Biochemist: The target is large ribosomal subunit protein uL13: MASQETVVRTDRPIVVDATNHIAGRLSSNVAKLLKQGHRVSIVNCEKIMYSGTRSNLIKEYREFLEINSIINPKHGPVHYRRPDTIITKMIRQMLPYDRKPSGKESIKRLRAYIGSPKELKSLEKIQFEKAKIKKSPSNYTTMGELCRVIGWTE

The starting design is a 79-residue minibinder: SEHEAELLRLLAALDDASDLYTLWQVLFDQFMADVRANPDASEDQKRDNRRKARAMQAKIRAKKREMEKRRREVEEARQ

Folding the sequences together gives this model.
């Protein structure tokens, strides 16, 4: 797309504060923005919420470990267990990544962060109200908590 | 109302099923990345990895079916 070749370093992304967003709902909203051509930065990825009890998520992860009892986590990069990497993969699955070059370009416009980087602190941040949790945060499991269970160390 | 309460329950169940489906997809991607990171795997290891991949894909298919079931329930409740 010609506009990308003329874009200078001054373009500002849409900054999404991911706090208290249900993972799947956040992902679909961000994918929509990326398909529309926007640059999107997601901050506070560790505060994304999984819908589902902590005990059920741990049960699912243990089933994964039972299938893969001989897989050595040191062979794969640790970033696949990080909140920012997981949300990126979830968003990628909602783009036409395999079928179109536009899907590959869309994912290049996405940046995801643990916490809030200094360079984004002054920018206005948006949230998707329909994607946010409806109950107290204590009824959910954060992406950070899940990632720690699956091996993430900060 | 009873209708609104039932719809909220179904939406929560859909969220649960969707997030579990996505979790297994991420776990499978991690597994495949680990497999690709070990190019010196023996033929026995490669066979075992294929078996494990099939088991994970079966789990993913089951989670997808559950998510689709919940999606249909929500759609029916909205009519």
């Amino acid at each position: 797309m010609a506009s990308q070749e003329t874009v200078v370093r001054t373009d500002r992304p849409i900054v999404v504060d991911a706090t208290n967003h249900i993972a799947g709902r956040l992902s679909s909203n961000v994918a929509k923005l990326l398909k529309q051509g926007h640059r999107v930065s997601i901050v506070n990825c560790e505060k994304i919420m999984y819908s589902g009890t902590r005990s059920n998520l741990i049960k699912e992860y243990r089933e994964f470990l039972e299938i893969n009892s001989i897989i050595n986590p040191k062979h794969g990069p640790v970033h696949y267990r990080r909140p920012d990497t997981i949300i990126t993969k979830m968003i990628r699955q909602m783009l036409p990544y395999d079928r179109k070059p536009s899907g590959k370009e869309s994912i290049k416009r996405l940046r995801a962060y643990i916490g809030s980087p200094k360079e984004l602190k002054s920018l206005e941040k948006i949230q998707f109200e329909k994607a946010k949790i409806k109950k107290s945060p204590s009824n959910y499991t954060t992406m950070g908590e899940l990632c720690r269970v699956i091996g993430w160390t900060e | 109302s009873e209708h609104e309460a039932e719809l909220l329950r179904l939406l929560a169940a859909l969220d649960d099923a969707s997030d579990l489906y996505t979790l297994w997809q991420v776990l499978f991607d991690q597994f495949m990345a680990d497999v690709r990171a070990n190019p010196d795997a023996s033929e026995d290891q490669k066979r075992d990895n294929r078996r494990k991949a099939r088991a994970m894909q079966a789990k993913i298919r089951a989670k997808k079916r559950e998510m689709e079931k919940r999606r249909r329930e929500v759609e029916e409740a909205r009519q």

What does the site look like?

Structural biologist: The binder's first helix runs from target Arg25, past Tyr50 and Met90, toward Tyr80. Its second helix meets the target around Glu60, Glu63, Phe64 and Ile67. Every structure and binding effect we discuss is computed, not measured.

Biochemist: What does L8E, early in the binder's first helix, do?

Structural biologist: It is expected to help. Binder Leu8 has no steady partner, whereas glutamate forms a salt bridge with target Arg25 and rests against Lys134. An acid plausibly suits these basic neighbours. This mutant becomes the incumbent, the design we build on and compare against.

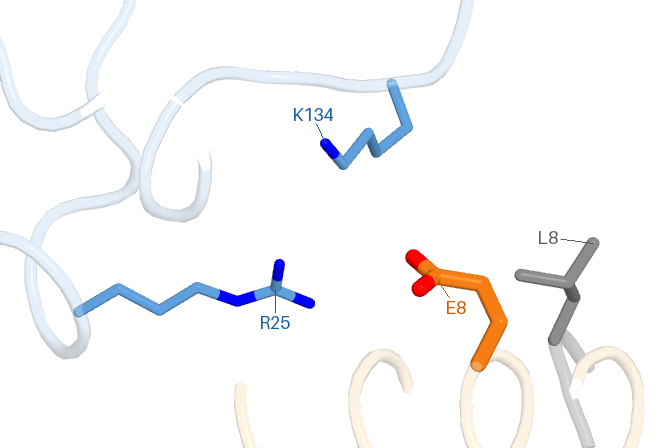
L8E beside target Arg25 and Lys134, with the old side chain gray, the new one orange and target residues blue. Each close-up shows one of several predicted models, with close polar atoms joined by dashes; the description keeps to bonds found in a majority of the models.

Biochemist: And D19M, midway along that helix?

Structural biologist: Predicted binding is greatly improved. Binder Asp19 touches target Tyr50 and hydrogen-bonds to the Ser51 backbone. Methionine gives up that bond but keeps Tyr50 and reaches target Met90, Met143 and Leu146. This hydrophobic cluster probably prefers a flexible, nonpolar side chain to a charge. The replacement is kept.

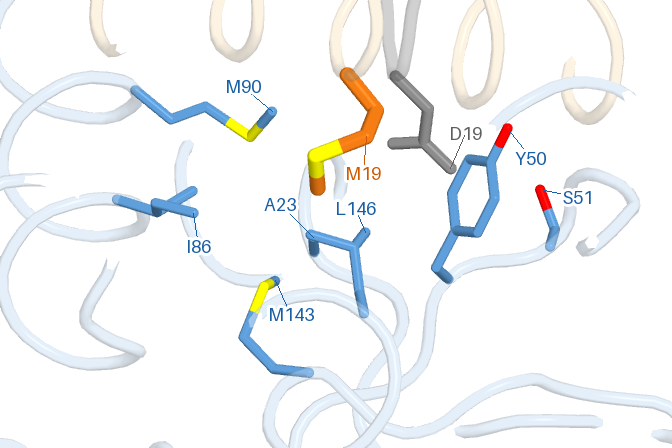
D19M with target Tyr50, Met90, Met143 and Leu146.

Biochemist: What about the charge reversal D29K, further along the same helix?

Structural biologist: The calculation favors it, so it joins the incumbent. Binder Asp29 forms a salt bridge with target Lys89, while lysine lies against target Tyr80 instead. These contacts don't explain why the exchange helps.

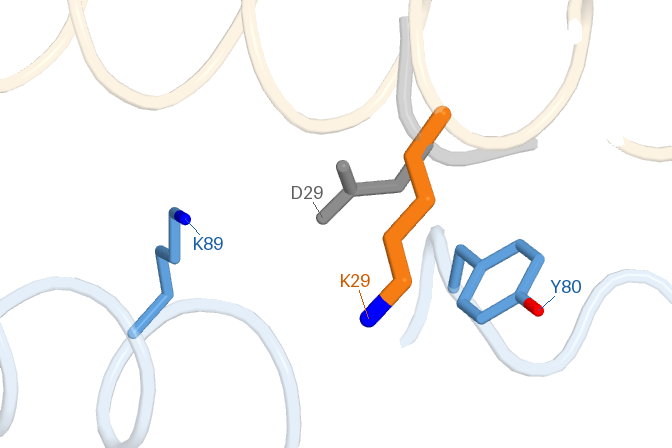
D29K with target Tyr80 and Lys89.

Biochemist: In the second helix, how does M56I fare?

Structural biologist: Predicted binding is essentially unchanged. Both side chains cover target Phe64 and Ile67, and only methionine reaches Asn68, a contact that appears dispensable. The incumbent stays.

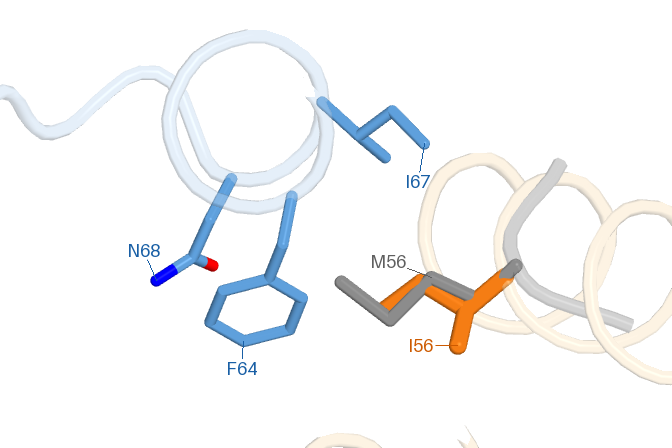
M56I with target Phe64, Ile67 and Asn68.

Biochemist: And L27W, back in the first helix?

Structural biologist: That mutant is predicted to bind worse. Binder Leu27 sits against target Tyr61, Phe64 and Arg81. Tryptophan keeps the aromatic partners, loses Arg81 and adds Glu60 and Ile150. Its double ring may be too bulky to fit comfortably, and leucine remains.

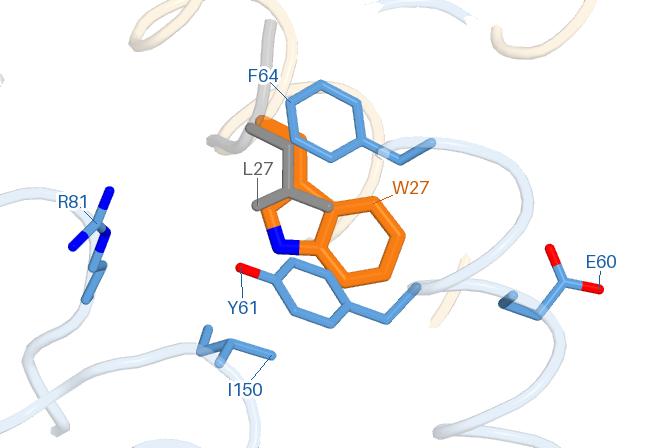
L27W with target Glu60, Tyr61, Phe64, Arg81 and Ile150.

Biochemist: What if D16A, L23F and F31L come together?

Structural biologist: They are expected to hurt badly and are dropped. Alanine cannot make binder Asp16's hydrogen bond to target Tyr50. Binder Phe23 keeps leucine's contact with target Ile150 and also meets Leu57, Glu60 and Tyr61, possibly crowding them. Binder Leu31 only grazes target Asn68, where phenylalanine rests. No single replacement can be blamed.

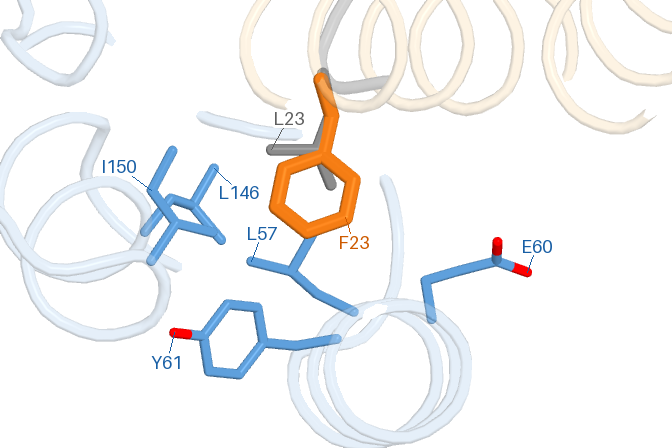
L23F with target Leu57, Glu60, Tyr61 and Ile150.

Biochemist: How about D15V?

Structural biologist: Predicted binding is sharply reduced. Binder Asp15 touches target Ile22 and pairs with Arg25, whereas valine just meets Gly24. Binder Met19 also loses target Met90 and Leu146, so removing this polar anchor seems to unsettle the hydrophobic contacts nearby. Aspartate stays.

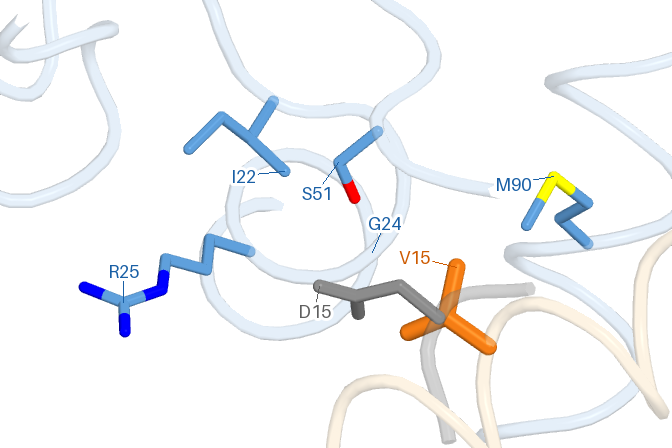
D15V with target Ile22, Gly24, Arg25 and Met90.

Biochemist: And D34K, late in the first helix?

Structural biologist: It is strongly disfavored by the calculation and is not kept. Binder Asp34 hydrogen-bonds to target His75, while lysine merely brushes Ile70, Ile71 and Pro73 in the same loop. The binder shifts, and even its distant Asp16 loses the bond to target Tyr50. Binder Asp34 may help position the whole helix.

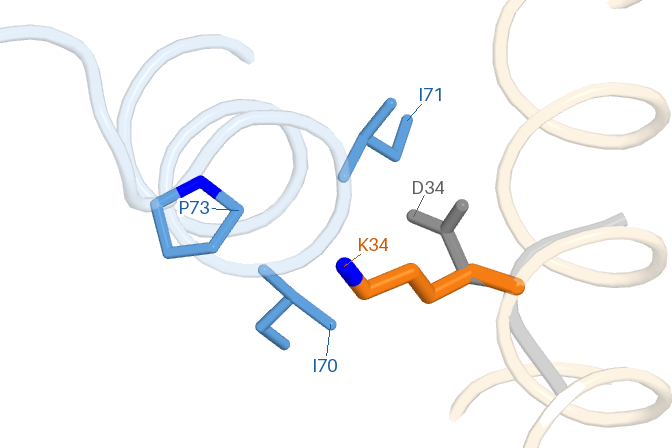
D34K with target Ile70, Ile71 and Pro73, the old binder laid onto the new pose.

Biochemist: What happens with M19D?

Structural biologist: The mutant is predicted to bind far worse. Aspartate keeps target Tyr50 and bonds to the Gly24 backbone, but abandons Ile86, Met90, Met143 and Leu146. The binder moves, and its Glu8 loses the salt bridge with target Arg25. A hydrogen bond apparently cannot make up for the lost nonpolar contact, so methionine remains.

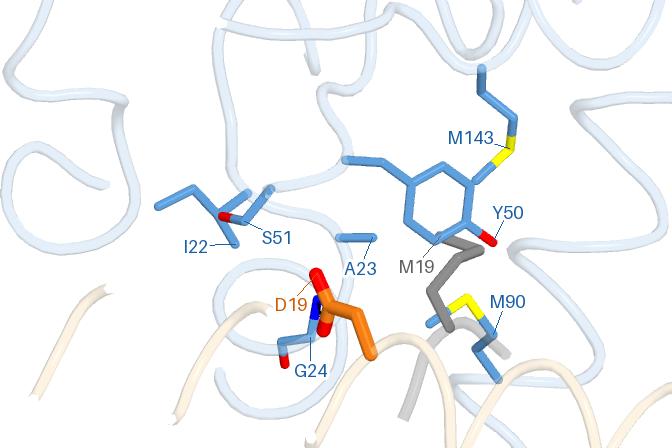
M19D with target Gly24, Tyr50, Met90 and Met143.

Biochemist: How do A12D, K29D and M56I do together?

Structural biologist: Predicted binding is improved, and all three enter the incumbent. Binder Ala12 hardly reaches target Arg25 and Ser51, but aspartate forms a salt bridge with the former and lies against the latter. Meanwhile, binder Asp15 trades its own Arg25 bridge for hydrogen bonds to the target backbone at Gly24 and Ser51. Binder Asp29 regains target Lys89 while keeping Tyr80, and binder Ile56 holds target Phe64 and Ile67 but loses Asn68. Given the earlier results at 29 and 56, A12D is a plausible contributor, but no mutant isolates it.

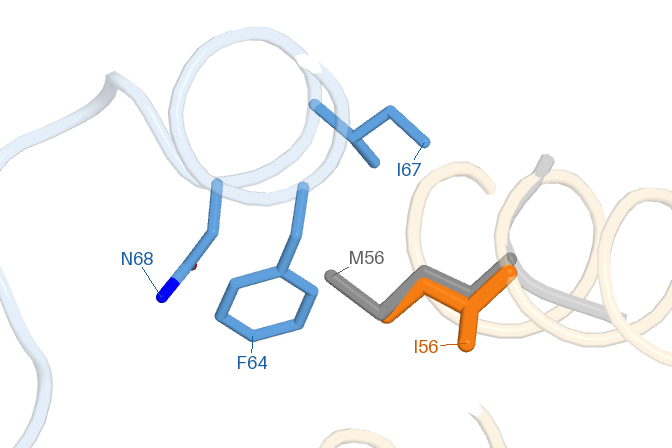
M56I with target Phe64, Ile67 and Asn68.

Biochemist: What does L27F do?

Structural biologist: It leaves predicted binding about the same, so leucine stays. Phenylalanine preserves the contacts with target Tyr61 and Phe64 and adds Ile150. This spot seems to accommodate a single ring more readily than tryptophan's pair, without rewarding it.

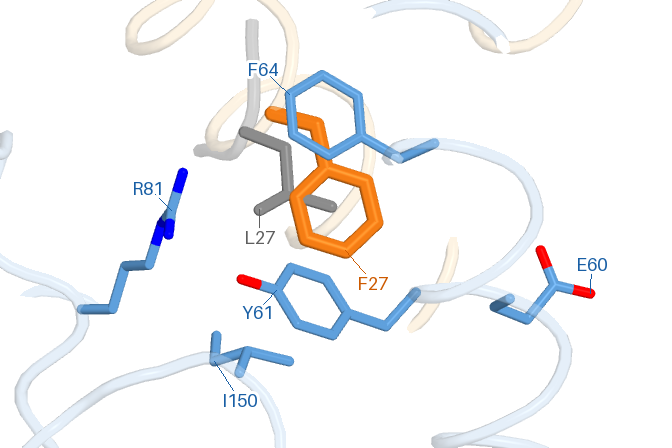
L27F with target Tyr61, Phe64 and Ile150.

Biochemist: And A37D, at the end of the first helix?

Structural biologist: The calculation has no real preference, and the incumbent stands. Binder Ala37 touches target Lys74 and His75, while aspartate finds no lasting partner. Those peripheral contacts probably contribute little.

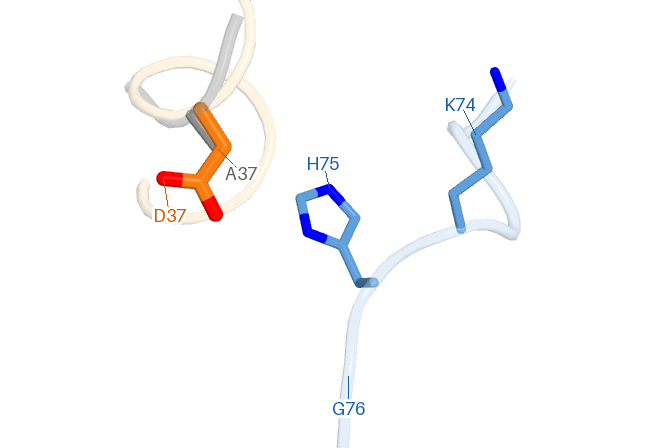
A37D with target Lys74, His75 and Gly76.

Biochemist: What about L20E, in the middle of that helix?

Structural biologist: It is expected to hurt. Binder Leu20 lies against target Glu60, and glutamate puts another negative charge right there. Repulsion is the likely cost, and leucine is retained.

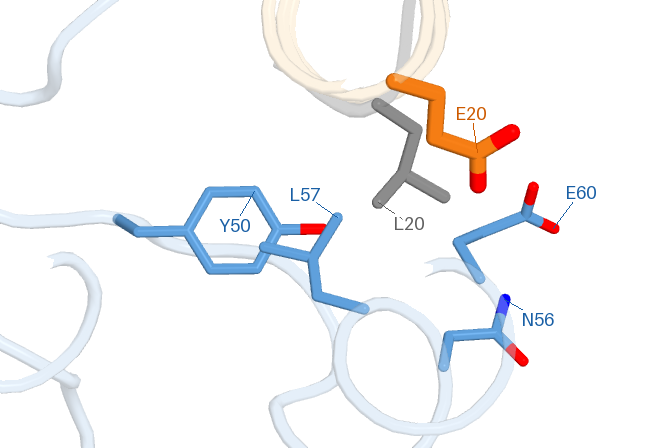
L20E with target Tyr50, Asn56, Leu57 and Glu60.

Biochemist: And N38E, in the binder's loop?

Structural biologist: Predicted binding hardly moves. Asparagine only skims target Lys74, and glutamate makes no stable contact, so a nearby opposite charge does not guarantee a salt bridge. The replacement is not carried forward.

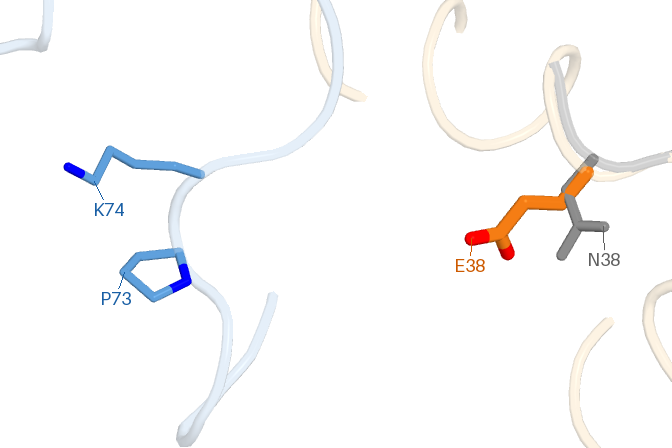
N38E with target Pro73 and Lys74.

Biochemist: How does Q30G fare?

Structural biologist: It is expected neither to help nor to hurt appreciably. Binder Gln30 rests on target Tyr80, which glycine scarcely reaches. The side chain seems to add little, though the incumbent keeps it.

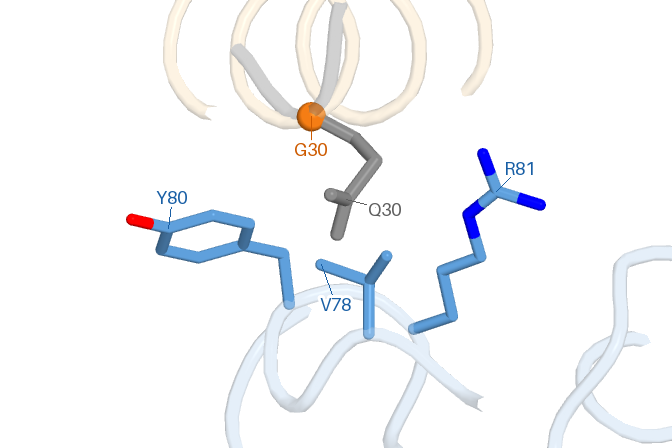
Q30G with target Val78, Tyr80 and Arg81.

Biochemist: What of M19L, W24R and K59Y combined?

Structural biologist: That mutant is predicted to bind much worse and is set aside. Binder Leu19 keeps most of methionine's partners but misses target Ile86. Binder Trp24 hydrogen-bonds to target Glu60 and covers Glu63, Phe64 and Ile67, whereas arginine engages only Glu60, through a salt bridge. Binder Tyr59 swaps lysine's salt bridge with target Glu63 for hydrogen bonds to Glu63 and the Glu60 backbone, plus contact with Phe64 and Ile67. Losing tryptophan's broad face could be costly, but the effects cannot be separated.

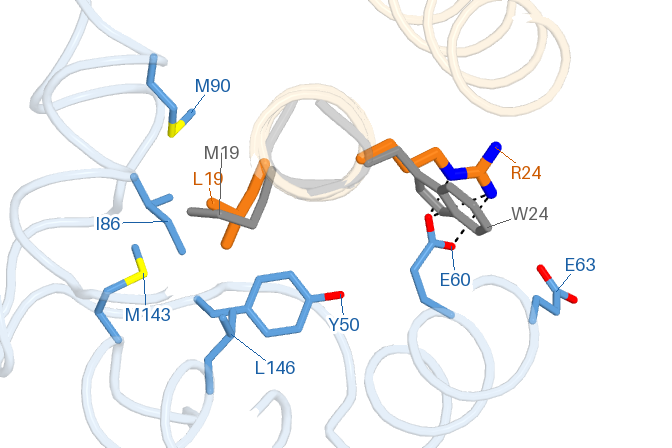
M19L and W24R with target Tyr50, Glu60, Glu63, Ile86 and Met90.

Biochemist: And A37E?

Structural biologist: Predicted binding is practically unchanged, so alanine stays. Like aspartate, the longer acid loses target Lys74 and His75 without finding another partner, again suggesting a tolerant position.

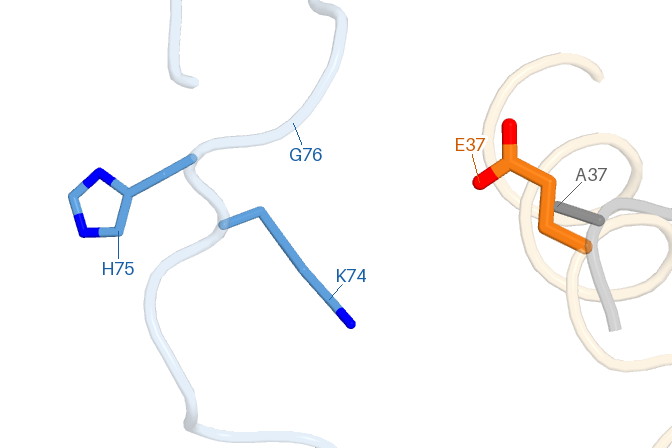
A37E with target Lys74, His75 and Gly76.

Biochemist: What do F31N, I56M and K59L do together?

Structural biologist: The calculation disfavors them, and the incumbent holds. Binder Asn31 retains little of phenylalanine's contact with target Asn68, and binder Leu59 cannot form lysine's salt bridge with target Glu63. Binder Met56 covers target Phe64 and Ile67 as isoleucine does. Since methionine and isoleucine are about equivalent in the earlier comparison, suspicion falls on the other two replacements, without singling out either.

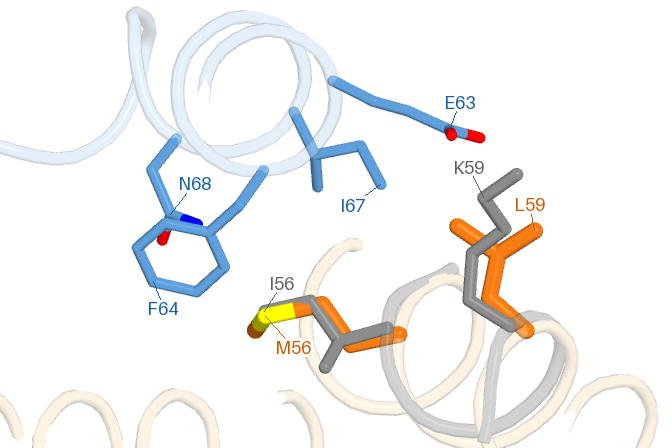
I56M and K59L with target Glu63, Phe64, Ile67 and Asn68.

Biochemist: Which design comes out best overall?

Structural biologist: The one carrying L8E, A12D, D19M and M56I, with position 29 back at aspartate. It has a confidently modelled interface and is predicted to bind far better than the start: SEHEAELERLLDALDDASMLYTLWQVLFDQFMADVRANPDASEDQKRDNRRKARAIQAKIRAKKREMEKRRREVEEARQ

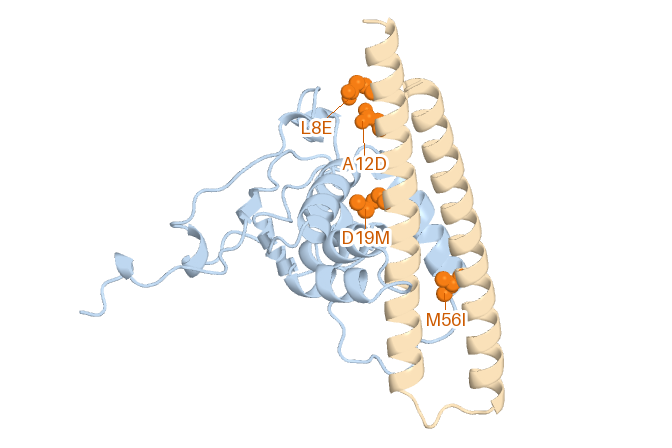
The final complex, with the target pale blue, the binder pale orange and side chains that differ from the start as orange spheres.

Biochemist: So what does this target want from a binder?

Structural biologist: Most clearly, the predictions favor a nonpolar side chain, here methionine, at binder position 19, nestled among target Tyr50, Ile86, Met90, Met143 and Leu146. They also favor acids at binder positions 8, 15 and possibly 12, around target Arg25, and aspartate at 34 beside target His75. Leucine suits binder position 20, leucine or phenylalanine suits 27, and methionine or isoleucine suits 56. Binder Asp16, Leu23, Trp24, Phe31 and Lys59 look worth keeping, though that evidence comes only from combined replacements. Positions 30, 37 and 38 tolerate the changes tried. In the binder, the predictions argue against acids at 19 or 20, valine at 15, tryptophan at 27 and lysine at 34.